Student: The target is a BlaI/MecI/CopY family transcriptional regulator from Tissierella.

Target sequence: MKSKQLMSDSERELMKIIWDNGGSIFIAELLEKVEENNKGWKRSTVLTFLTRLTEKGFIKTEKYKRKNKYIATLSESEYMEEQTTAFLHKVYDGNAKKLVSTLLKQDRITSKDFEELEKFWNKDGGIDE

Starting binder: NNFSEFSALIGLLIIKREFKEYFGQSYSIEEFLHLFKYVLREGDLDEKMAKIVEIVIRVLEKQ

In silico complex, binder last:
Amino acid sequence: MKSKQLMSDSERELMKIIWDNGGSIFIAELLEKVEENNKGWKRSTVLTFLTRLTEKGFIKTEKYKRKNKYIATLSESEYMEEQTTAFLHKVYDGNAKKLVSTLLKQDRITSKDFEELEKFWNKDGGIDE
Amino acid sequence: NNFSEFSALIGLLIIKREFKEYFGQSYSIEEFLHLFKYVLREGDLDEKMAKIVEIVIRVLEKQ
Repeated sequence: MKSKQLMSDSERELMKIIWDNGGSIFIAELLEKVEENNKGWKRSTVLTFLTRLTEKGFIKTEKYKRKNKYIATLSESEYMEEQTTAFLHKVYDGNAKKLVSTLLKQDRITSKDFEELEKFWNKDGGIDE
Repeated sequence: NNFSEFSALIGLLIIKREFKEYFGQSYSIEEFLHLFKYVLREGDLDEKMAKIVEIVIRVLEKQ
């Protein structure tokens, strides 16, 4: 059993591109999609992320007709389920009712929490209310 | 107590903060949706709790 391997935020963004492309992608198309998403990453930076994802076991690399193809080892849904169960186990003792009770504790909000809520909505494109 | 979309936003902020604290990374909207859909299906929730989670899912889907 592999120890839990975590993706960085940038690595997860790259994995999302691979998953949205049907779970595999050639390097040339990957670089095009990175540019389309306005990430500002150099080719060398993308290659570094791909190396790290390979070392962590999230992708494998194959050559096909002299081109590198990157293939996700888990589907996005499989990854999400592993993340979900790990989070519930670690933070809420695997107890979904504890997570739901957190949603009910609105009376413990602070002025600092309101500041973070405003940043959350403005930064992540949420409802401006 | 009526659970509202505003309450859902507050709860999501708290849970997002806890995820970041434990894992050191941001929790995406898609990961939140997966979490709450999993909780709805697998969490053995009573009817009241299930309705609360459904409201949270609706808020996330408006993103």

Tutor: Every structure and binding outcome here is computed rather than measured.

Student: Tell me what the binder edits Glu31→Gln, Leu35→Phe and Tyr38→Val do to affinity.

Tutor: They lower predicted affinity, and no reliable complex emerges. Originally, Glu31 forms a salt bridge with target Arg12, Leu35 meets target Phe87, Leu88 and Leu99, and Tyr38 covers target Thr84, Thr85 and Leu88. Lost charge or altered fit could be responsible.

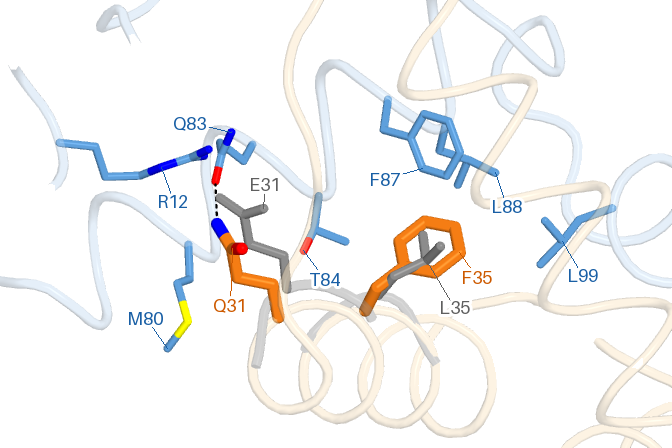
Leu35→Phe and Glu31→Gln near target Arg12, Phe87 and Leu99, with old side chains gray, new ones orange and target residues blue. Throughout, dashed lines are the polar contacts of just the one model drawn; some don't hold up in repeat predictions, and the text doesn't count them.

Student: Say what Phe19→Met, Gln25→Asn and Phe36→Ile do to the interaction.

Tutor: They loosen it greatly in the prediction. In the incumbent, still the starting design, Phe19 touches target Phe87, Gln25 hydrogen-bonds to target Arg12, and Phe36 meets target Leu99 and Leu103. This candidate's placement is too uncertain to identify a culprit.

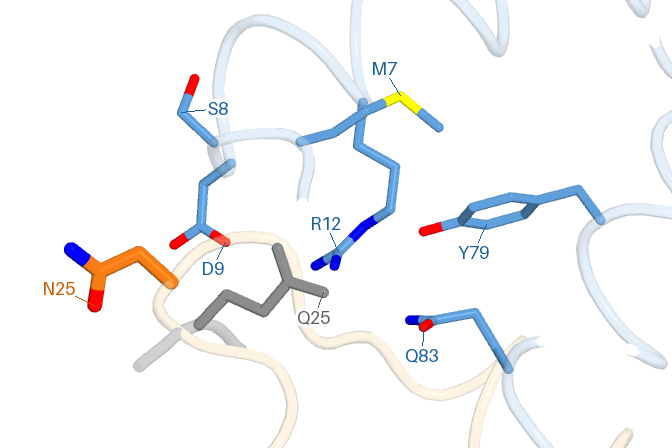
Gln25→Asn, laid onto the earlier design's pose, near target Asp9 and Arg12.

Student: What's the likely effect of His34→Phe?

Tutor: Likely a gain in binding, so it becomes the incumbent. On the second helix, His34 touches target Met80 and Glu81 and hydrogen-bonds to Thr84. Phenylalanine gives up that bond but rests against all three, suggesting that nonpolar coverage is worth more here.

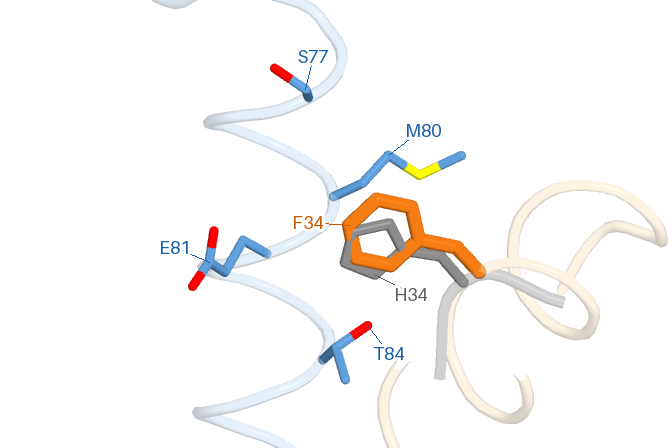
His34→Phe beside target Met80, Glu81 and Thr84.

Student: Suppose Leu12→Ala were present. Would this be a poorer binder?

Tutor: No, it is predicted to be about as good, and the incumbent stays. Either side chain only grazes target Leu103, so the extra bulk probably contributes little.

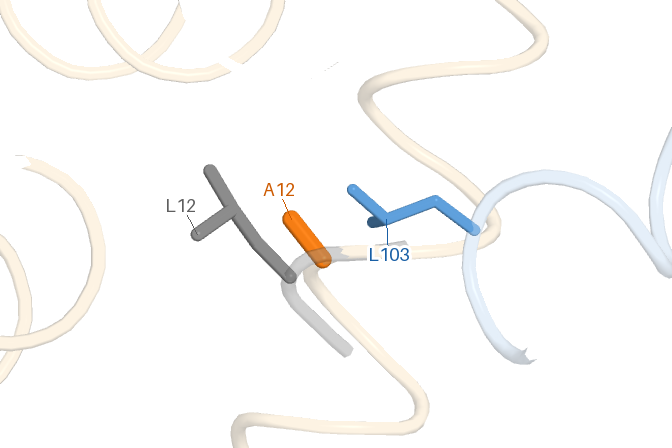
Leu12→Ala near target Leu103.

Student: Is Ile55→Lys an improvement over the incumbent?

Tutor: No, it's computed to be on par and isn't kept. Neither residue at this third-helix position makes lasting contact with the target, which may be why a charge is tolerated.

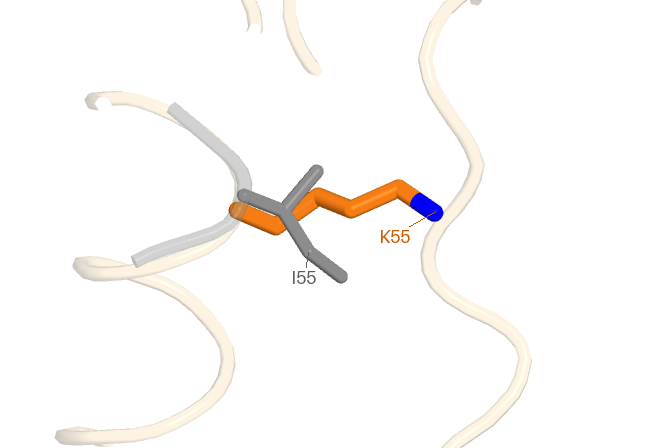
Ile55→Lys, with no target residue close enough to draw.

Student: Tell me what Gln25→His, Ile52→Val and Val56→Trp do to affinity.

Tutor: They sharply lower predicted affinity. Loop position 25 only brushes the target either way. Shortening Ile52 keeps target Leu104 but loses Leu103, while Trp56 spans target Val100 and Leu103. Binder Phe36 loses target Leu99 and Leu103, so the bulky ring may disrupt neighboring packing, though no edit is tested alone.

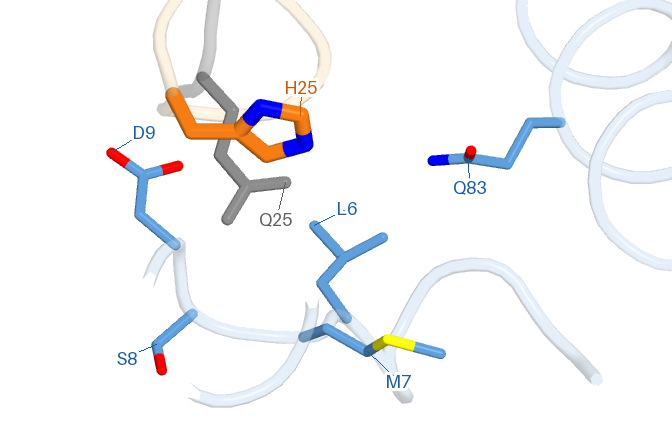
Gln25→His near target Met7, Asp9 and Gln83.

Student: Say what Ser26→Arg does to the interaction.

Tutor: Nothing notable; the modelled interaction holds, and the incumbent stays. Ser26, in the loop, skims target Asp9. Arginine could in principle pair with that acid, but finds no stable partner.

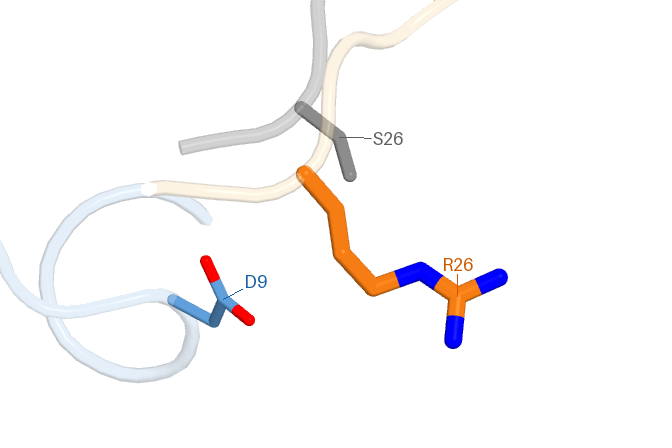
Ser26→Arg near target Asp9.

Student: What's the likely effect of Phe19→Ile, Ser28→Thr and Glu54→Lys?

Tutor: Likely a gain in binding, and all three carry forward. Ile19 keeps target Phe87 but lets go of Gln83, and binder Tyr22 now also reaches Phe87. Thr28 newly brushes target Arg12, while position 54 remains out of contact. Packing around Phe87 may improve, but the credit can't be divided.

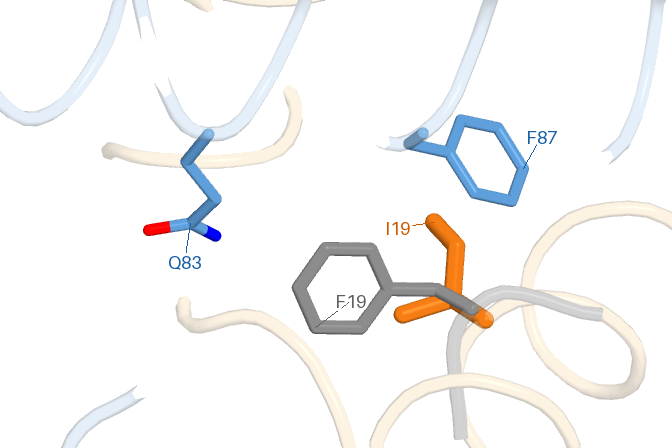
Phe19→Ile beside target Gln83 and Phe87.

Student: Suppose Glu31→Thr were present. Would this be a poorer binder?

Tutor: Yes, a poorer one by prediction. Glu31 lies against target Met80 and Arg12, pairing with the arginine's charge. Short, neutral threonine retains only Met80. New hydrogen bonds from the binder's loop to target Gln83 apparently don't compensate.

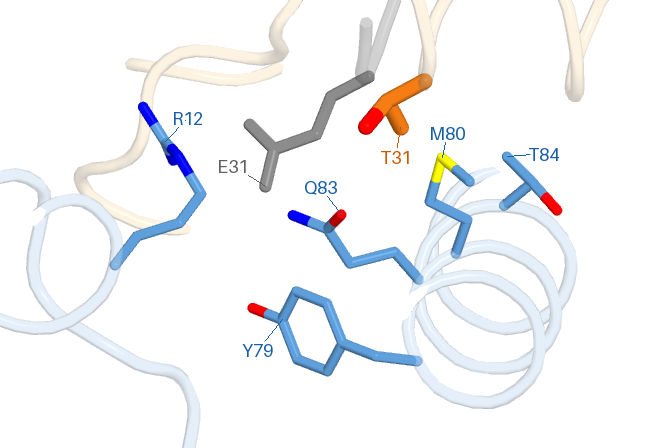
Glu31→Thr near target Arg12 and Met80.

Student: Is Leu35→Tyr an improvement over the incumbent?

Tutor: No, it's predicted to be a large step backward, with no dependable bound arrangement. Leu35 nestles against target Phe87 and Leu99. That greasy site probably has trouble accommodating a larger ring with a polar hydroxyl.

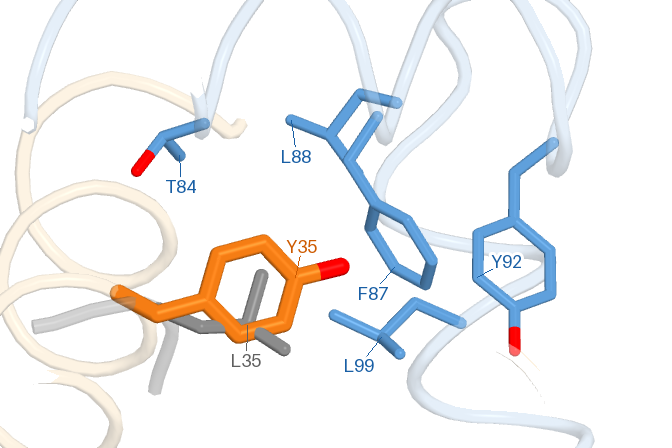
Leu35→Tyr near target Phe87, Leu88 and Leu99.

Student: Tell me what Ser7→Tyr, Ile19→Leu and Glu31→Asp do to affinity.

Tutor: They lower predicted affinity greatly. Tyr7 presses on target Gln106, which serine only grazes, and Leu19 keeps target Phe87. Asp31 preserves the salt bridge to target Arg12 but loses the packing against it and Met80. Binder Ile15 also loses target Phe87 and Thr102. Keeping the charge pair doesn't rescue this combination.

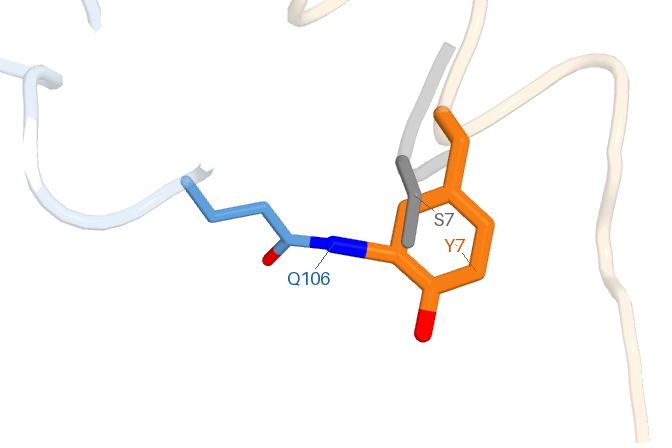
Ser7→Tyr beside target Gln106.

Student: Say what Glu5→Lys, Lys16→Glu and Phe34→Leu do to the interaction.

Tutor: They loosen the modelled interaction. Position 5 goes from no contact to skimming target Asp128. Reversing Lys16's charge removes its salt bridge to target Glu116. Leu34 holds only target Met80, where phenylalanine also covers Ser77, Glu81 and Thr84. Either loss could matter.

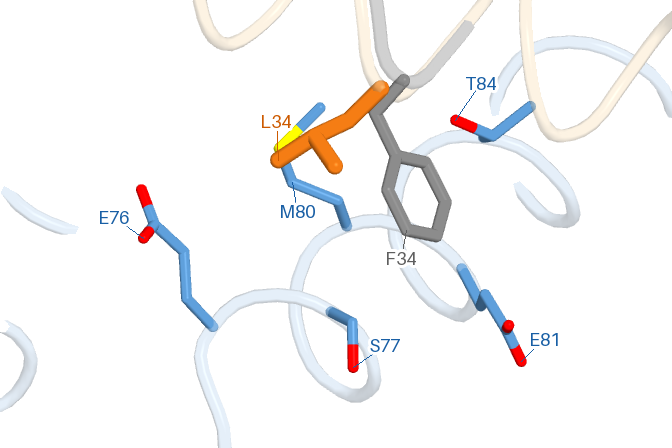
Phe34→Leu near target Ser77, Met80, Glu81 and Thr84.

Student: What's the likely effect of Arg17→Trp?

Tutor: Likely a gain in binding, making this the incumbent. On the first helix, Arg17 forms a salt bridge with target Asp113 and hydrogen-bonds to Thr110 and the Arg108 backbone. Tryptophan instead lies against target Phe120 and Trp121. The pose shifts, bringing binder Ile10 and Leu13 onto target Phe114, and binder Ile14 onto target Leu117. Burying these nonpolar surfaces plausibly outweighs the lost contacts.

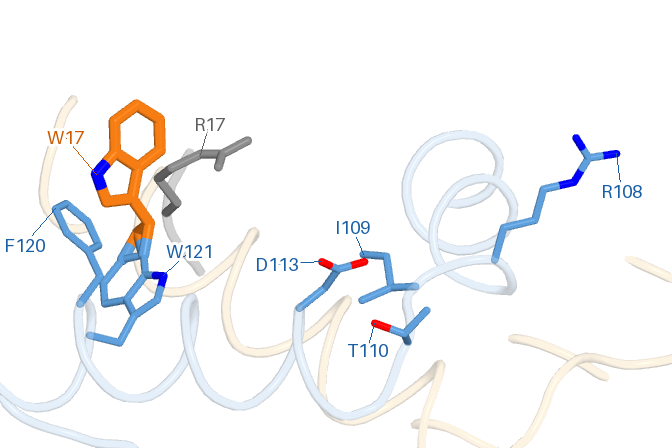
Arg17→Trp with target Asp113, Phe120 and Trp121.

Student: Suppose Tyr27→Met, Phe34→His and Met49→Glu were present. Would this be a poorer binder?

Tutor: Yes, a much poorer one in the prediction. Position 27 moves from target Gln83 to Phe87. His34 regains its hydrogen bond to target Thr84 but loses Ser77, and Glu49 keeps methionine's partners while adding a salt bridge to target Lys97. Undoing the earlier gain at 34 probably contributes, though the other edits may too.

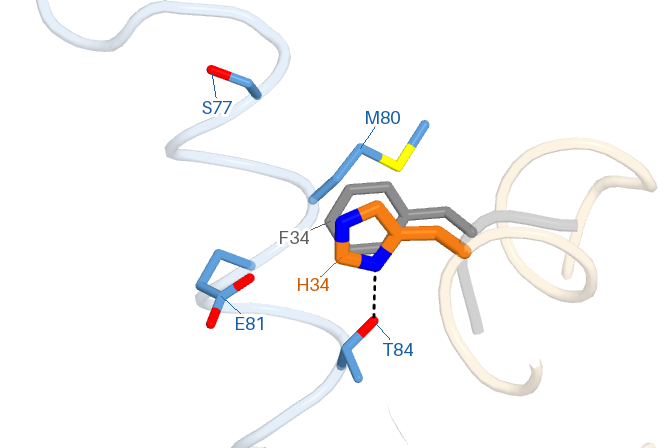
Phe34→His beside target Ser77, Met80 and Thr84.

Student: Is Glu31→Tyr an improvement over the incumbent?

Tutor: No, it's a large predicted step backward. Glu31 now hydrogen-bonds to target Gln83 besides engaging Arg12 and Met80. Tyrosine loses both polar links and only grazes its surroundings. Together with the threonine result, this suggests the site wants both negative charge and a good fit.

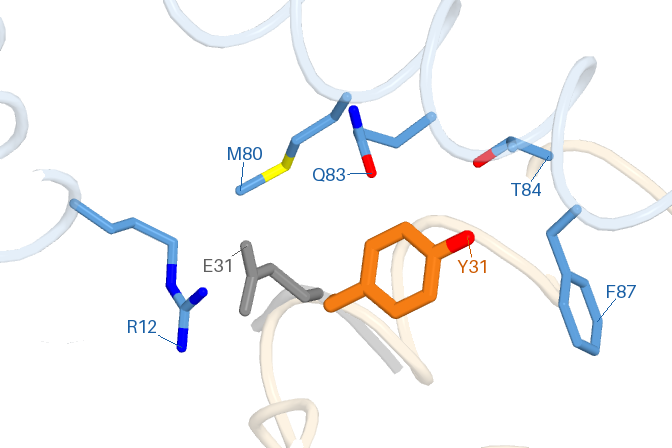
Glu31→Tyr near target Arg12, Met80 and Gln83.

Student: Tell me what Glu30→Asp does to affinity.

Tutor: It leaves predicted affinity about unchanged and isn't adopted. Glu30 pairs with target Lys16 but also sits near the like-charged target Glu76. Aspartate merely brushes target Met80, so losing an attraction and a repulsion may cancel out.

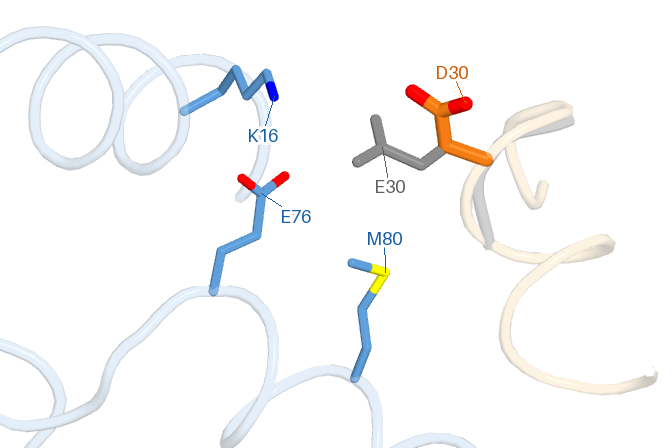
Glu30→Asp near target Lys16, Glu76 and Met80.

Student: Say what Phe6→Val does to the interaction.

Tutor: Nothing notable; it holds in the prediction, and the incumbent stays. Phe6 covers target Thr110, Ser111 and Phe114, whereas valine just skims Phe114. The contacts don't explain why this costs so little.

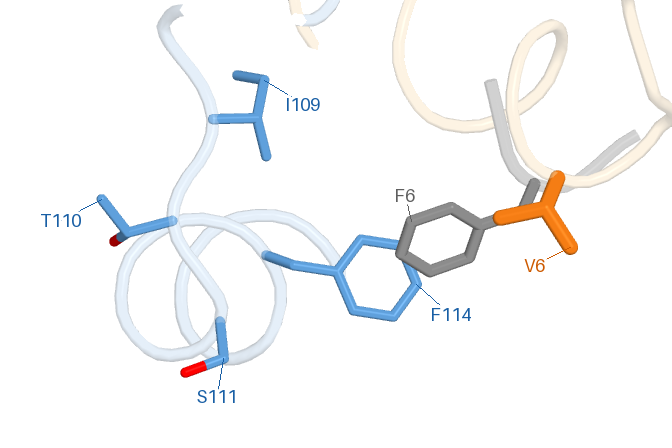
Phe6→Val near target Thr110, Ser111 and Phe114.

Student: What's the likely effect of Leu9→Val, Tyr22→Leu and Leu35→Ile?

Tutor: Likely a large loss in binding. Position 9 gives up a faint touch on target Phe114. Leu22 keeps target Val91 but drops Lys90, and Ile35 keeps target Thr84 but drops Phe87 and Leu88. Isoleucine branches nearer the backbone and may fit less well than leucine, though its effect isn't isolated.

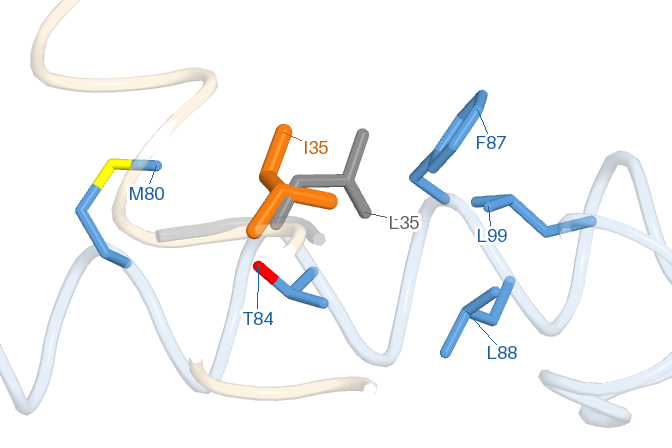
Leu35→Ile near target Thr84, Phe87 and Leu88.

Student: Suppose Ile29→Leu were present. Would this be a poorer binder?

Tutor: No, it is expected to be about as good, and it isn't kept. Isoleucine has no lasting target contact and leucine only grazes target Ile127, so this position seems peripheral.

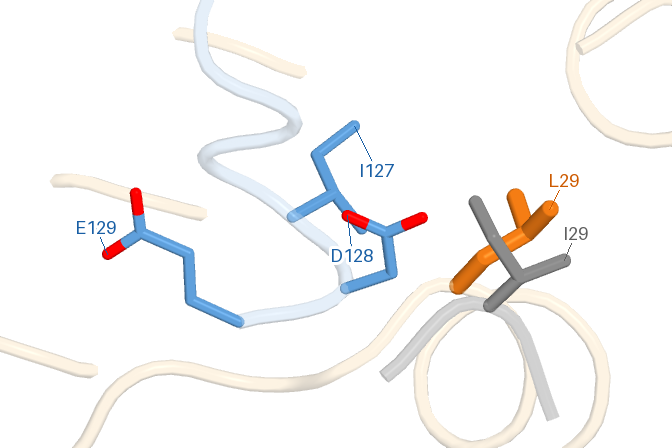
Ile29→Leu near target Ile127.

Student: Which design comes out best overall?

Tutor: The one carrying Arg17→Trp, Phe19→Ile, Ser28→Thr, His34→Phe and Glu54→Lys. It is predicted to bind far better than the start, with a confidently modelled interface.

Its sequence: NNFSEFSALIGLLIIKWEIKEYFGQSYTIEEFLFLFKYVLREGDLDEKMAKIVKIVIRVLEKQ

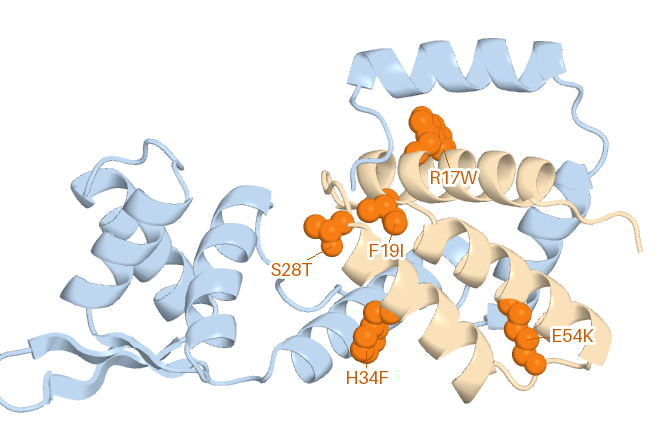
The whole final complex, with the target pale blue, the binder pale orange and side chains that differ from the start as orange spheres.

Student: What does this target want from a binder?

Tutor: The predictions favor broad nonpolar packing with a well-placed charge. On the binder's first helix, Trp17 supplies a large ring for target Phe120 and Trp121, while Ile15 and Ile19 meet target Phe87. On the second, position 34 favors phenylalanine over target Met80 and Thr84, position 35 favors leucine against target Phe87 and Leu88, and position 31 favors glutamate reaching target Arg12 and Gln83. The third helix adds hydrophobic cover for target Val100, Leu103 and Leu104.

Binder positions 6, 12, 26, 29, 30 and 55 tolerate the edits tried. The predictions argue against threonine or tyrosine at 31, tyrosine at 35, and giving up the nonpolar ring at 34 for a hydrogen bond.